# Nanobody recognition of a helical surface on a Gnk2-homologous domain

A binder that covers nonpolar side chains and charged ones together must shield the former from water without stranding the latter. This problem arises on a Gnk2-homologous domain-containing protein from flowering plants (Mesangiospermae), where the site combines aliphatic and aromatic residues with charged and hydroxyl groups.

Target sequence: MMVVKTPLTLVLILALSSELAKGIPNTNLTQVLCNGAQYFKDDPFAISLAYVLAELVSTTPSRQGYDYHNISPYPNAFAYGHAACNNNTTTTSLTKQDCKTCLDSAKDNLLTSCDAQIGGRVLLVDCTMRYEQYPFDD

Starting nanobody: QVQLVESGGGLVQAGDSLRLSCAASGRIFDLVFLGWFRQAPGKERERVASILVRPDEKDYADSVKGRFTISRDNAKRTLYLQMNTLKPEDTAVYYCAALSRSANAYWGQGTQVTVSS

Computed backbone of the complex, before any changes:
């Protein structure tokens, strides 16, 4: 037995092999597109954007197909978002935690690369994230 | 980098008042959203009240308008929820939440509010 009382060795091996062997999720940035127009530092859009991106990271991993679109709830400055994680079961099998990790990296890349801009899109190897001030299909 | 700790929950009777507090510590200077959420058994977590960075932008769920008041004391780094005229349907775990400008979400551990009829 030991599955429930599994020796620390087995638990550590599973955790280590997950980190060392896979390189999953692959968060390498492959594309960045930013809208060149900027919003002001205290613009209410900044708050709407923060809400949308945080929800994309937290909720997308629980959606079927790892694909989620959202809208900020604040009527004075709408932000629109879309996130997706790699869902190809034949080549890569992302767990919910892998999807969250990738999207957290996508969020950081997006805010760093498209700082204070009214729209942006990043493609990482295992996930994508986009935001705009308008509804969009992609 | 932000820690939120709620307090003030408890068991009260319908019609009573309670005041919840949420103490914030850590790197709080970049927070742009502060709010209270609640989750009743078997229900989804819902936003109850929130404050945006702009001083006058408070917002309330329809179910609590006129009964609950959100406020903050920046010197004490504390967010408050004054809950008046409590009803049994207000029974839930109440969570303090914050968002940073970098879209990082922070949550407290929750405080139970139980309103008996």
């Amino acid at each position: 037995m030991m599955v429930v009382k599994t020796p620390l060795t087995l638990v550590l091996i599973l955790a280590l092999s997950s980190e060392l062997a896979k390189g999953i999720p692959n968060t390498n940035l492959t594309q960045v597109l930013c809208n060149g127009a900027q919003y002001f530092k205290d613009d209410p859009f900044a708050i709407s954007l923060a809400y949308v991106l945080a929800e994309l990271v937290s909720t997308t991993p629980s959606r079927q197909g790892y694909d989620y679109h959202n809208i900020s709830p604040y009527p004075n400055a709408f932000a629109y978002g879309h996130a997706a994680c790699n869902n190809n079961t034949t080549t890569t099998s992302l767990t919910k935690q892998d999807c969250k990790t990738c999207l957290d990296s996508a969020k950081d890349n997006l805010l760093t690369s498209c700082d204070a801009q009214i729209g942006g899109r990043v493609l990482l190897v295992d996930c994508t994230m986009r935001y705009e001030q308008y509804p969009f299909d992609d | 980098q932000v820690q939120l700790v709620e307090s003030g929950g408890g068991l009260v009777q319908a019609g009573d008042s309670l005041r919840l507090s949420c103490a914030a510590s850590g790197r709080i200077f970049d927070l742009v959203f502060l709010g209270w959420f609640r989750q009743a058994p078997g229900k989804e977590r819902e936003r109850v009240a929130s404050i945006l960075v702009r001083p006058d932008e408070k917002d309330y769920a329809d179910s609590v308008k006129g009964r609950f008041t959100i406020s903050r004391d920046n010197a004490k780094r504390t967010l408050y929820l004054q809950m008046n005229t409590l009803k049994p349907e207000d029974t839930a775990v109440y969570y303090c939440a914050a968002l940073s400008r970098s879209a990082n979400a922070y949550w407290g551990q929750g405080t139970q509010v139980t309103v008996s009829s």

Structures and outcomes alike come from computational prediction, not experiment. Numbering is sequential along each chain and follows no antibody scheme. Substitutions are always in the nanobody, and the residues they contact belong to the target. Each variant is built on and compared with the template, the best design so far.

## CDR2 and the CDR3 loop

The first variant is Leu52Glu/Ser100Met/Ser102Thr. In CDR2, Leu52 rests against target Tyr74; in CDR3, Ser100 grazes Ala50 and Ser102 grazes Lys107 and Leu111. Predicted binding is reduced, and the complex cannot be modelled reliably. A carboxylate may be a poor replacement for leucine beside an aromatic ring, but its effect is not isolated.

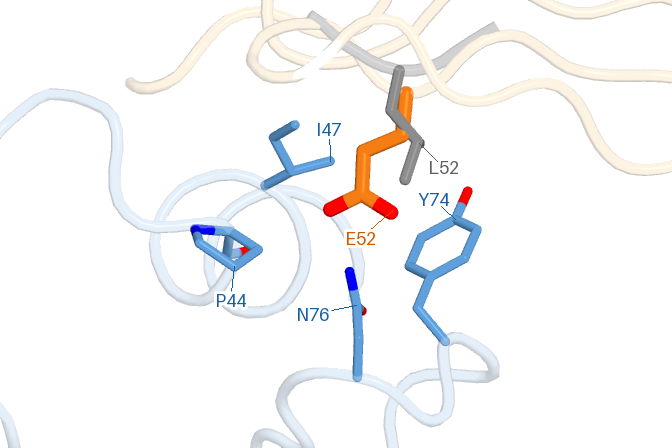
Leu52Glu, overlaid on the template's pose near target Pro44, Ile47, Tyr74 and Asn76, with the old side chain gray, the new one orange and target residues blue. These views use one predicted model apiece and draw its polar contacts as dashes; the text goes by what most predictions agree on, which may be fewer bonds.

Ser50Gly/Ser102Thr replaces a CDR2 serine that lightly touches Tyr74 and repeats the substitution beside Leu111. Predicted affinity falls, with the binding geometry uncertain. Either the lost hydroxyl at 50 or the added branch at 102 could be responsible.

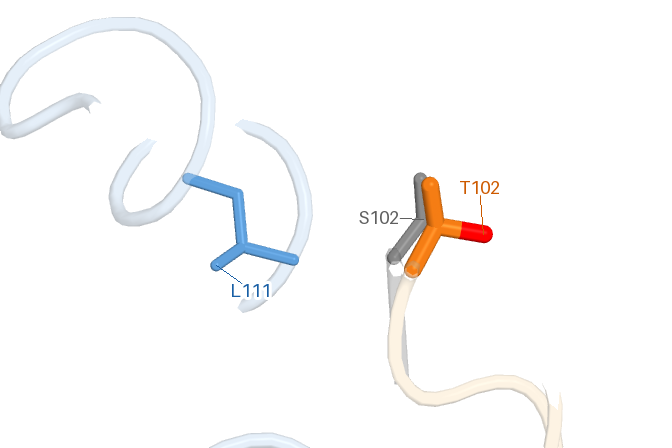
Ser102Thr beside target Leu111.

Ala103Pro alters a CDR3 residue that lies against target Ala50 and Lys107 and hydrogen-bonds to Lys107 through its backbone. It is predicted to impair binding, and no dependable pose emerges. Proline lacks an amide hydrogen and restricts the backbone, so it probably disturbs this close approach.

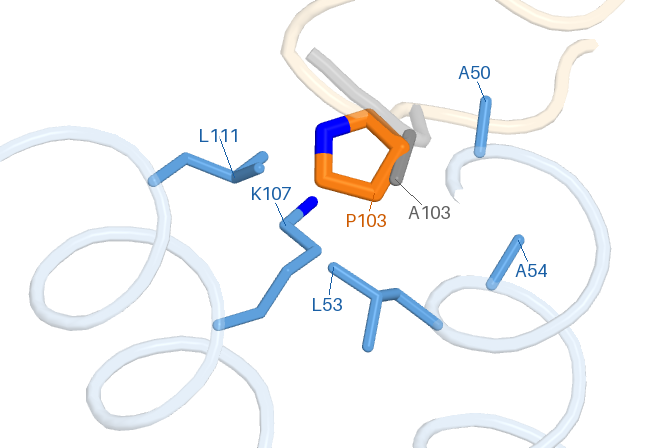
Ala103Pro, overlaid on the template's pose, with target Ala50, Leu53, Ala54, Lys107 and Leu111.

Leu52Ile/Ser102Arg changes the leucine on Tyr74 and the serine at the edge of Lys107 and Leu111. Predicted binding is improved, and this variant becomes the template. Ile52 contacts Ile47 as well as Tyr74, while Arg102 lies along Leu111 and hydrogen-bonds to Thr112. Arginine's hydrocarbon stem and polar tip plausibly suit these adjacent residues, although either substitution may contribute.

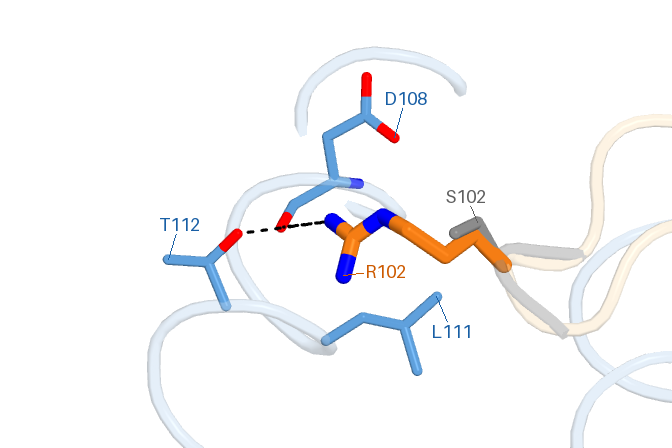
Ser102Arg with target Asp108, Leu111 and Thr112.

Ile52Thr modifies the side chain now lying on Ile47 and Tyr74. Predicted affinity rises, and Thr52 is carried forward. Both partners remain, so the contacts do not explain the gain. Perhaps a smaller, partly polar branched residue fits with less strain.

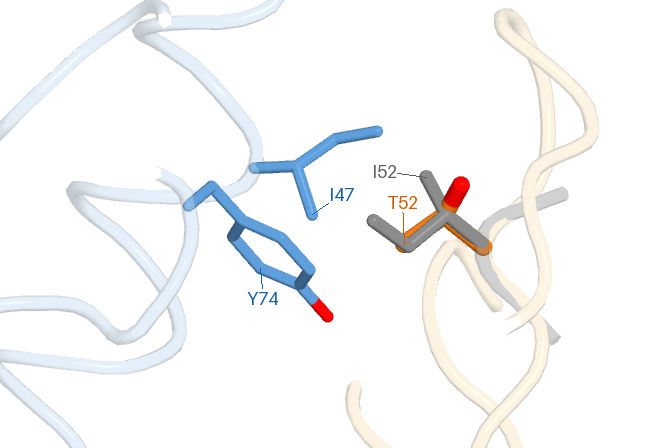
Ile52Thr against target Ile47 and Tyr74.

## The helical face around Ile47 and Lys107

In Val32Ile/Asn104Gly, the CDR1 valine sits on target Ile47 and the CDR3 asparagine hydrogen-bonds to Lys107. Predicted binding is much weaker, and the nanobody's placement is doubtful. Glycine cannot supply a side-chain hydrogen bond and isoleucine may crowd Ile47, but these explanations cannot be separated.

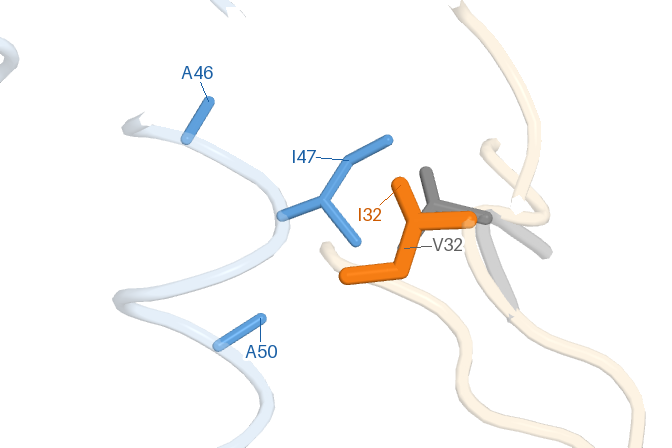
Val32Ile, overlaid on the template's pose, near target Ala46, Ile47 and Ala50.

Ser100Ala/Arg102Phe/Asn104Asp replaces the serine near Ala50, the arginine on Leu111 and Thr112, and the asparagine bonded to Lys107. It is predicted to destabilize the complex greatly, leaving no trustworthy pose. Phenylalanine cannot reproduce the bond to Thr112, which is one possible cause. Any attraction between aspartate and Lys107 appears insufficient to compensate.

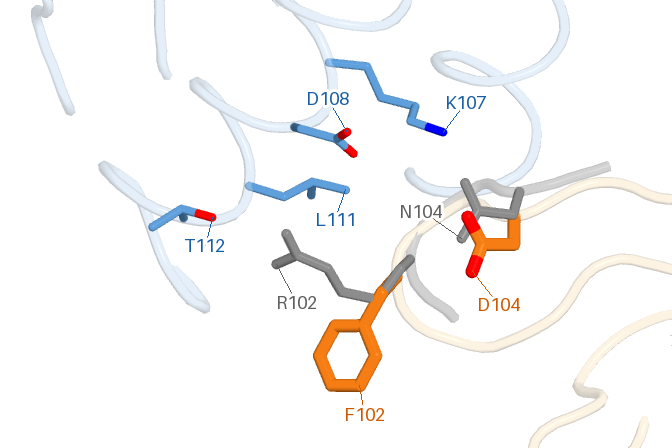
Arg102Phe/Asn104Asp, overlaid on the template's pose, with target Lys107, Asp108, Leu111 and Thr112.

Thr52Ile/Ala105Ser restores isoleucine at the Ile47 and Tyr74 contact and changes a CDR3 alanine that skims target Ala54. Predicted affinity falls sharply. Both positions keep their partners, so the size of the loss is unexplained. Its direction agrees with the earlier preference for Thr52, though Ser105 may add to it.

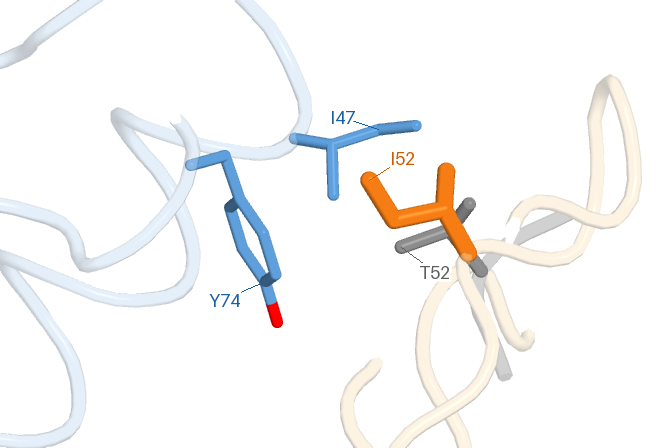
Thr52Ile against target Ile47 and Tyr74.

Arg102Ile alone replaces the residue spanning Leu111 and Thr112. Predicted binding is greatly reduced. Isoleucine only brushes Lys107 and Leu111, and the hydrogen bond disappears. Hydrophobicity is therefore not enough here, and the position probably needs arginine's reach and polar end.

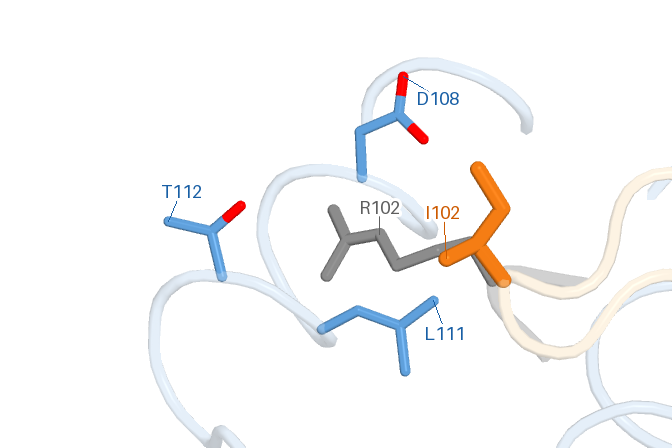
Arg102Ile with target Asp108, Leu111 and Thr112.

## The margins of the site and Tyr74

Arg54His/Ala105Val involves two marginal contacts: in the template, Arg54 of CDR2 skirts target Asp42 and Ile47, and Ala105 skirts Ala54. Predicted binding is essentially unchanged, and the template is kept. His54 settles against Asp42 and Val105 stays marginal, while nanobody Phe33 loses its packing on Tyr51. The gain and loss may offset each other.

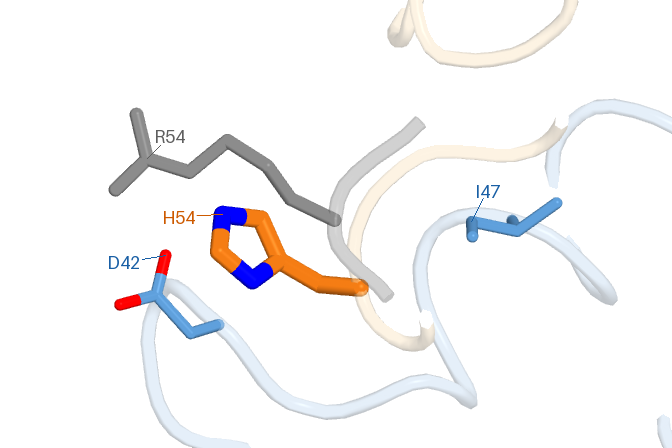
Arg54His near target Asp42 and Ile47.

Ser100Asp puts a charge where serine just reaches target Ala50. Predicted affinity holds about level, and the substitution is not retained. Aspartate remains peripheral, which probably lets its charge stay solvated. Elsewhere, Arg102 gains a hydrogen bond to the Asp108 backbone and Leu99 loses its packing on Ala50.

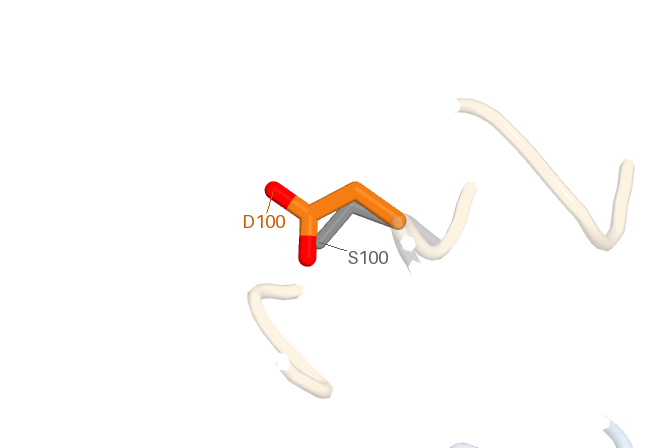
Ser100Asp, with no target residue close enough to be drawn.

Ser50Thr adds a methyl group to the serine bordering Tyr74. Predicted binding is weaker. Threonine touches the tyrosine just as lightly, so the contacts offer no explanation, though branching may disturb the local fit.

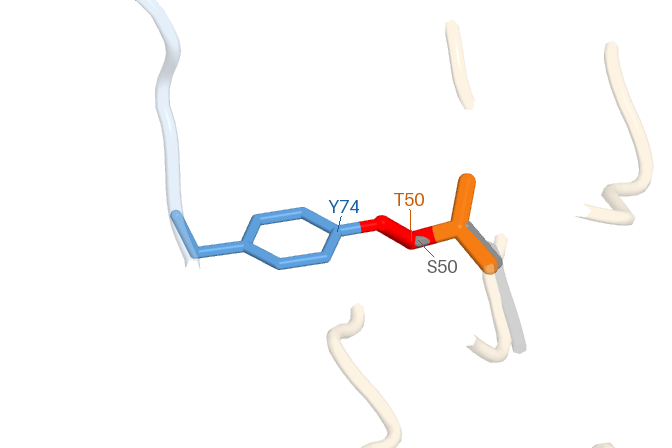
Ser50Thr beside target Tyr74.

Thr52Ile/Leu99Pro/Ser100Pro changes the threonine on Ile47 and Tyr74, the CDR3 leucine covering Ala50 and Tyr51, and the serine near Ala50. The combination is predicted to impair binding severely, and its pose is unresolved. Consecutive prolines could distort CDR3, but the less favored Ile52 is also present.

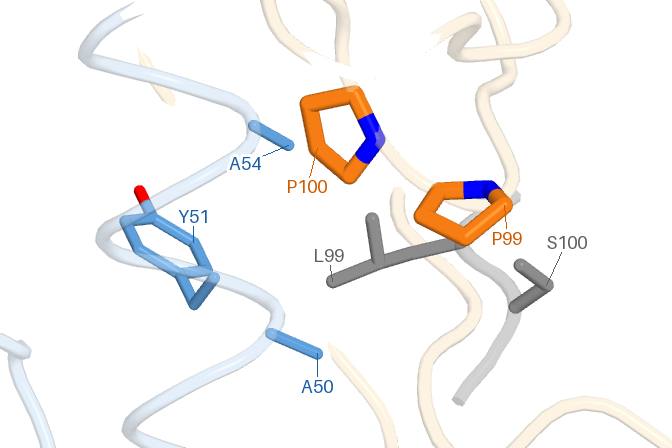
Leu99Pro/Ser100Pro, overlaid on the template's pose, with target Ala50, Tyr51 and Ala54.

Ser50Ile/Val53Met/Arg102Tyr replaces CDR2 residues that graze Tyr74 and Ile47, respectively, along with the arginine on Leu111 and Thr112. Predicted affinity drops steeply. Ile50 now presses on Tyr74 and Met53 stays marginal, while Tyr102 only skims Lys107 and Leu111. Its failure to bond with Thr112 is a likely contributor, as with isoleucine at this position.

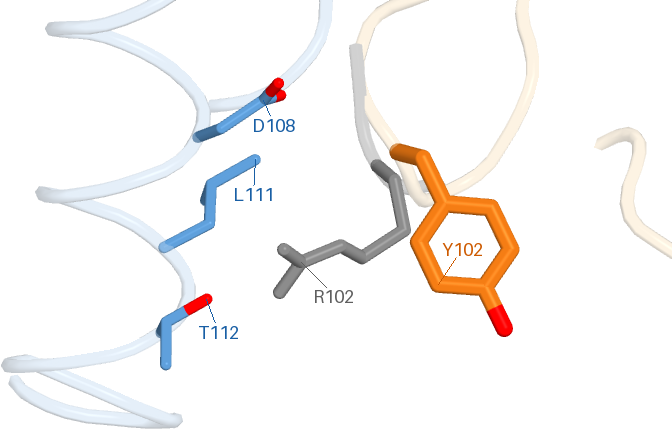
Arg102Tyr with target Asp108, Leu111 and Thr112.

## CDR3 over target Ala50

Leu99Val/Ser100Asn/Arg101His alters the leucine on Ala50 and Tyr51, the serine near Ala50, and an arginine that in the template only brushes Lys41, Ala46 and Ala50. Predicted binding is stronger, and all three substitutions enter the template. Val99 rests on Ala50 and Ala54, Asn100 remains peripheral, and His101 makes no persistent contact. The shorter valine may fit the alanine surface more closely, although it is not tested alone.

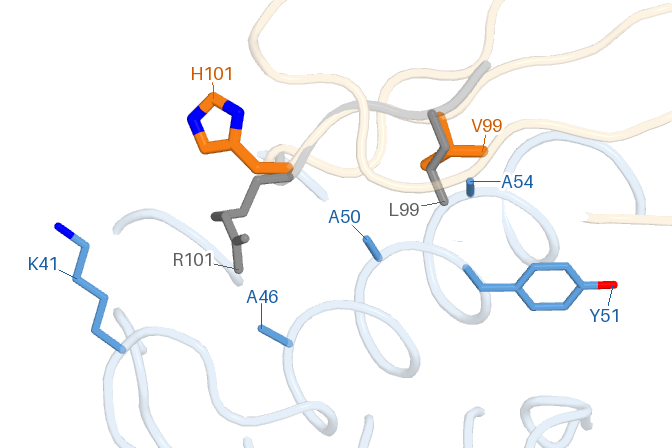
Leu99Val/Arg101His with target Lys41, Ala46, Ala50, Tyr51 and Ala54.

Lys58Thr/His101Arg changes a CDR2 and a CDR3 residue, neither of which consistently touches the target. Predicted binding is about the same, so the template stands. Thr58 stays clear of the target and Arg101 merely grazes Ala50, suggesting that neither position matters much.

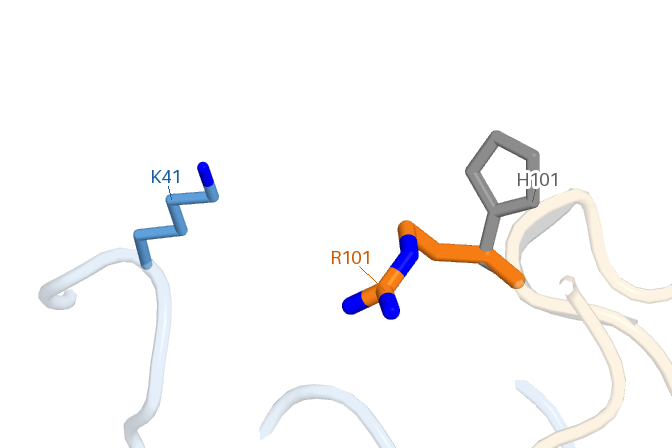
His101Arg near target Lys41.

## Requirements of the site

The best design differs from the start by Leu52Thr/Leu99Val/Ser100Asn/Arg101His/Ser102Arg. Its predicted binding is much stronger, although confidence in the modelled interface is only moderate.

Final nanobody: QVQLVESGGGLVQAGDSLRLSCAASGRIFDLVFLGWFRQAPGKERERVASITVRPDEKDYADSVKGRFTISRDNAKRTLYLQMNTLKPEDTAVYYCAAVNHRANAYWGQGTQVTVSS

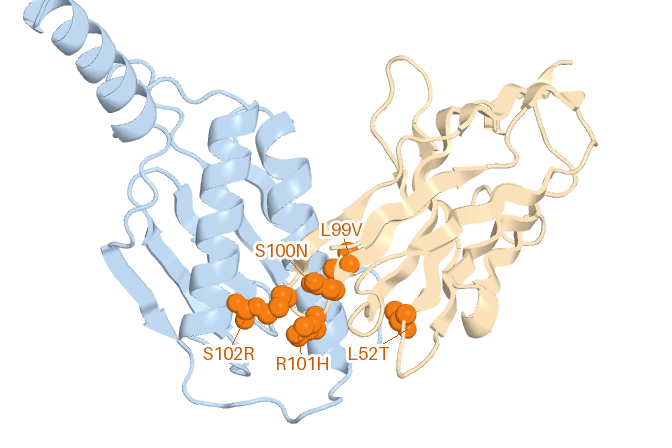
The final complex, with the target pale blue, the nanobody pale orange and side chains that differ from the start as orange spheres.

The predictions favor compact side chains against the target's helices. Nanobody Val99 covers Ala50 and Ala54, while Ala103 fits against Ala50, Leu53, Ala54 and Lys107. The Ala103 backbone and Asn104 both hydrogen-bond to Lys107. The clearest preference is for arginine at 102, long enough to lie on Leu111 and bond to Thr112.

Around target Tyr74, small hydroxyl-bearing residues are favored: Thr52, which also contacts Ile47, and Ser50, which hydrogen-bonds to the tyrosine in the final model. Nanobody Phe33 packs against Tyr51 and Tyr74. In the framework, Arg47 lies on target Tyr51 and Pro73, and Glu44 forms a salt bridge with target Arg63. These three nanobody positions are not varied, so their importance is untested.

Nanobody positions 54, 58, 100 and 101 appear more tolerant. The predictions argue against proline in this stretch of CDR3, branched hydrophobic or aromatic replacements for Arg102, and extra bulk at 50 or 52. More tentatively, they favor leaving Asn104 in place.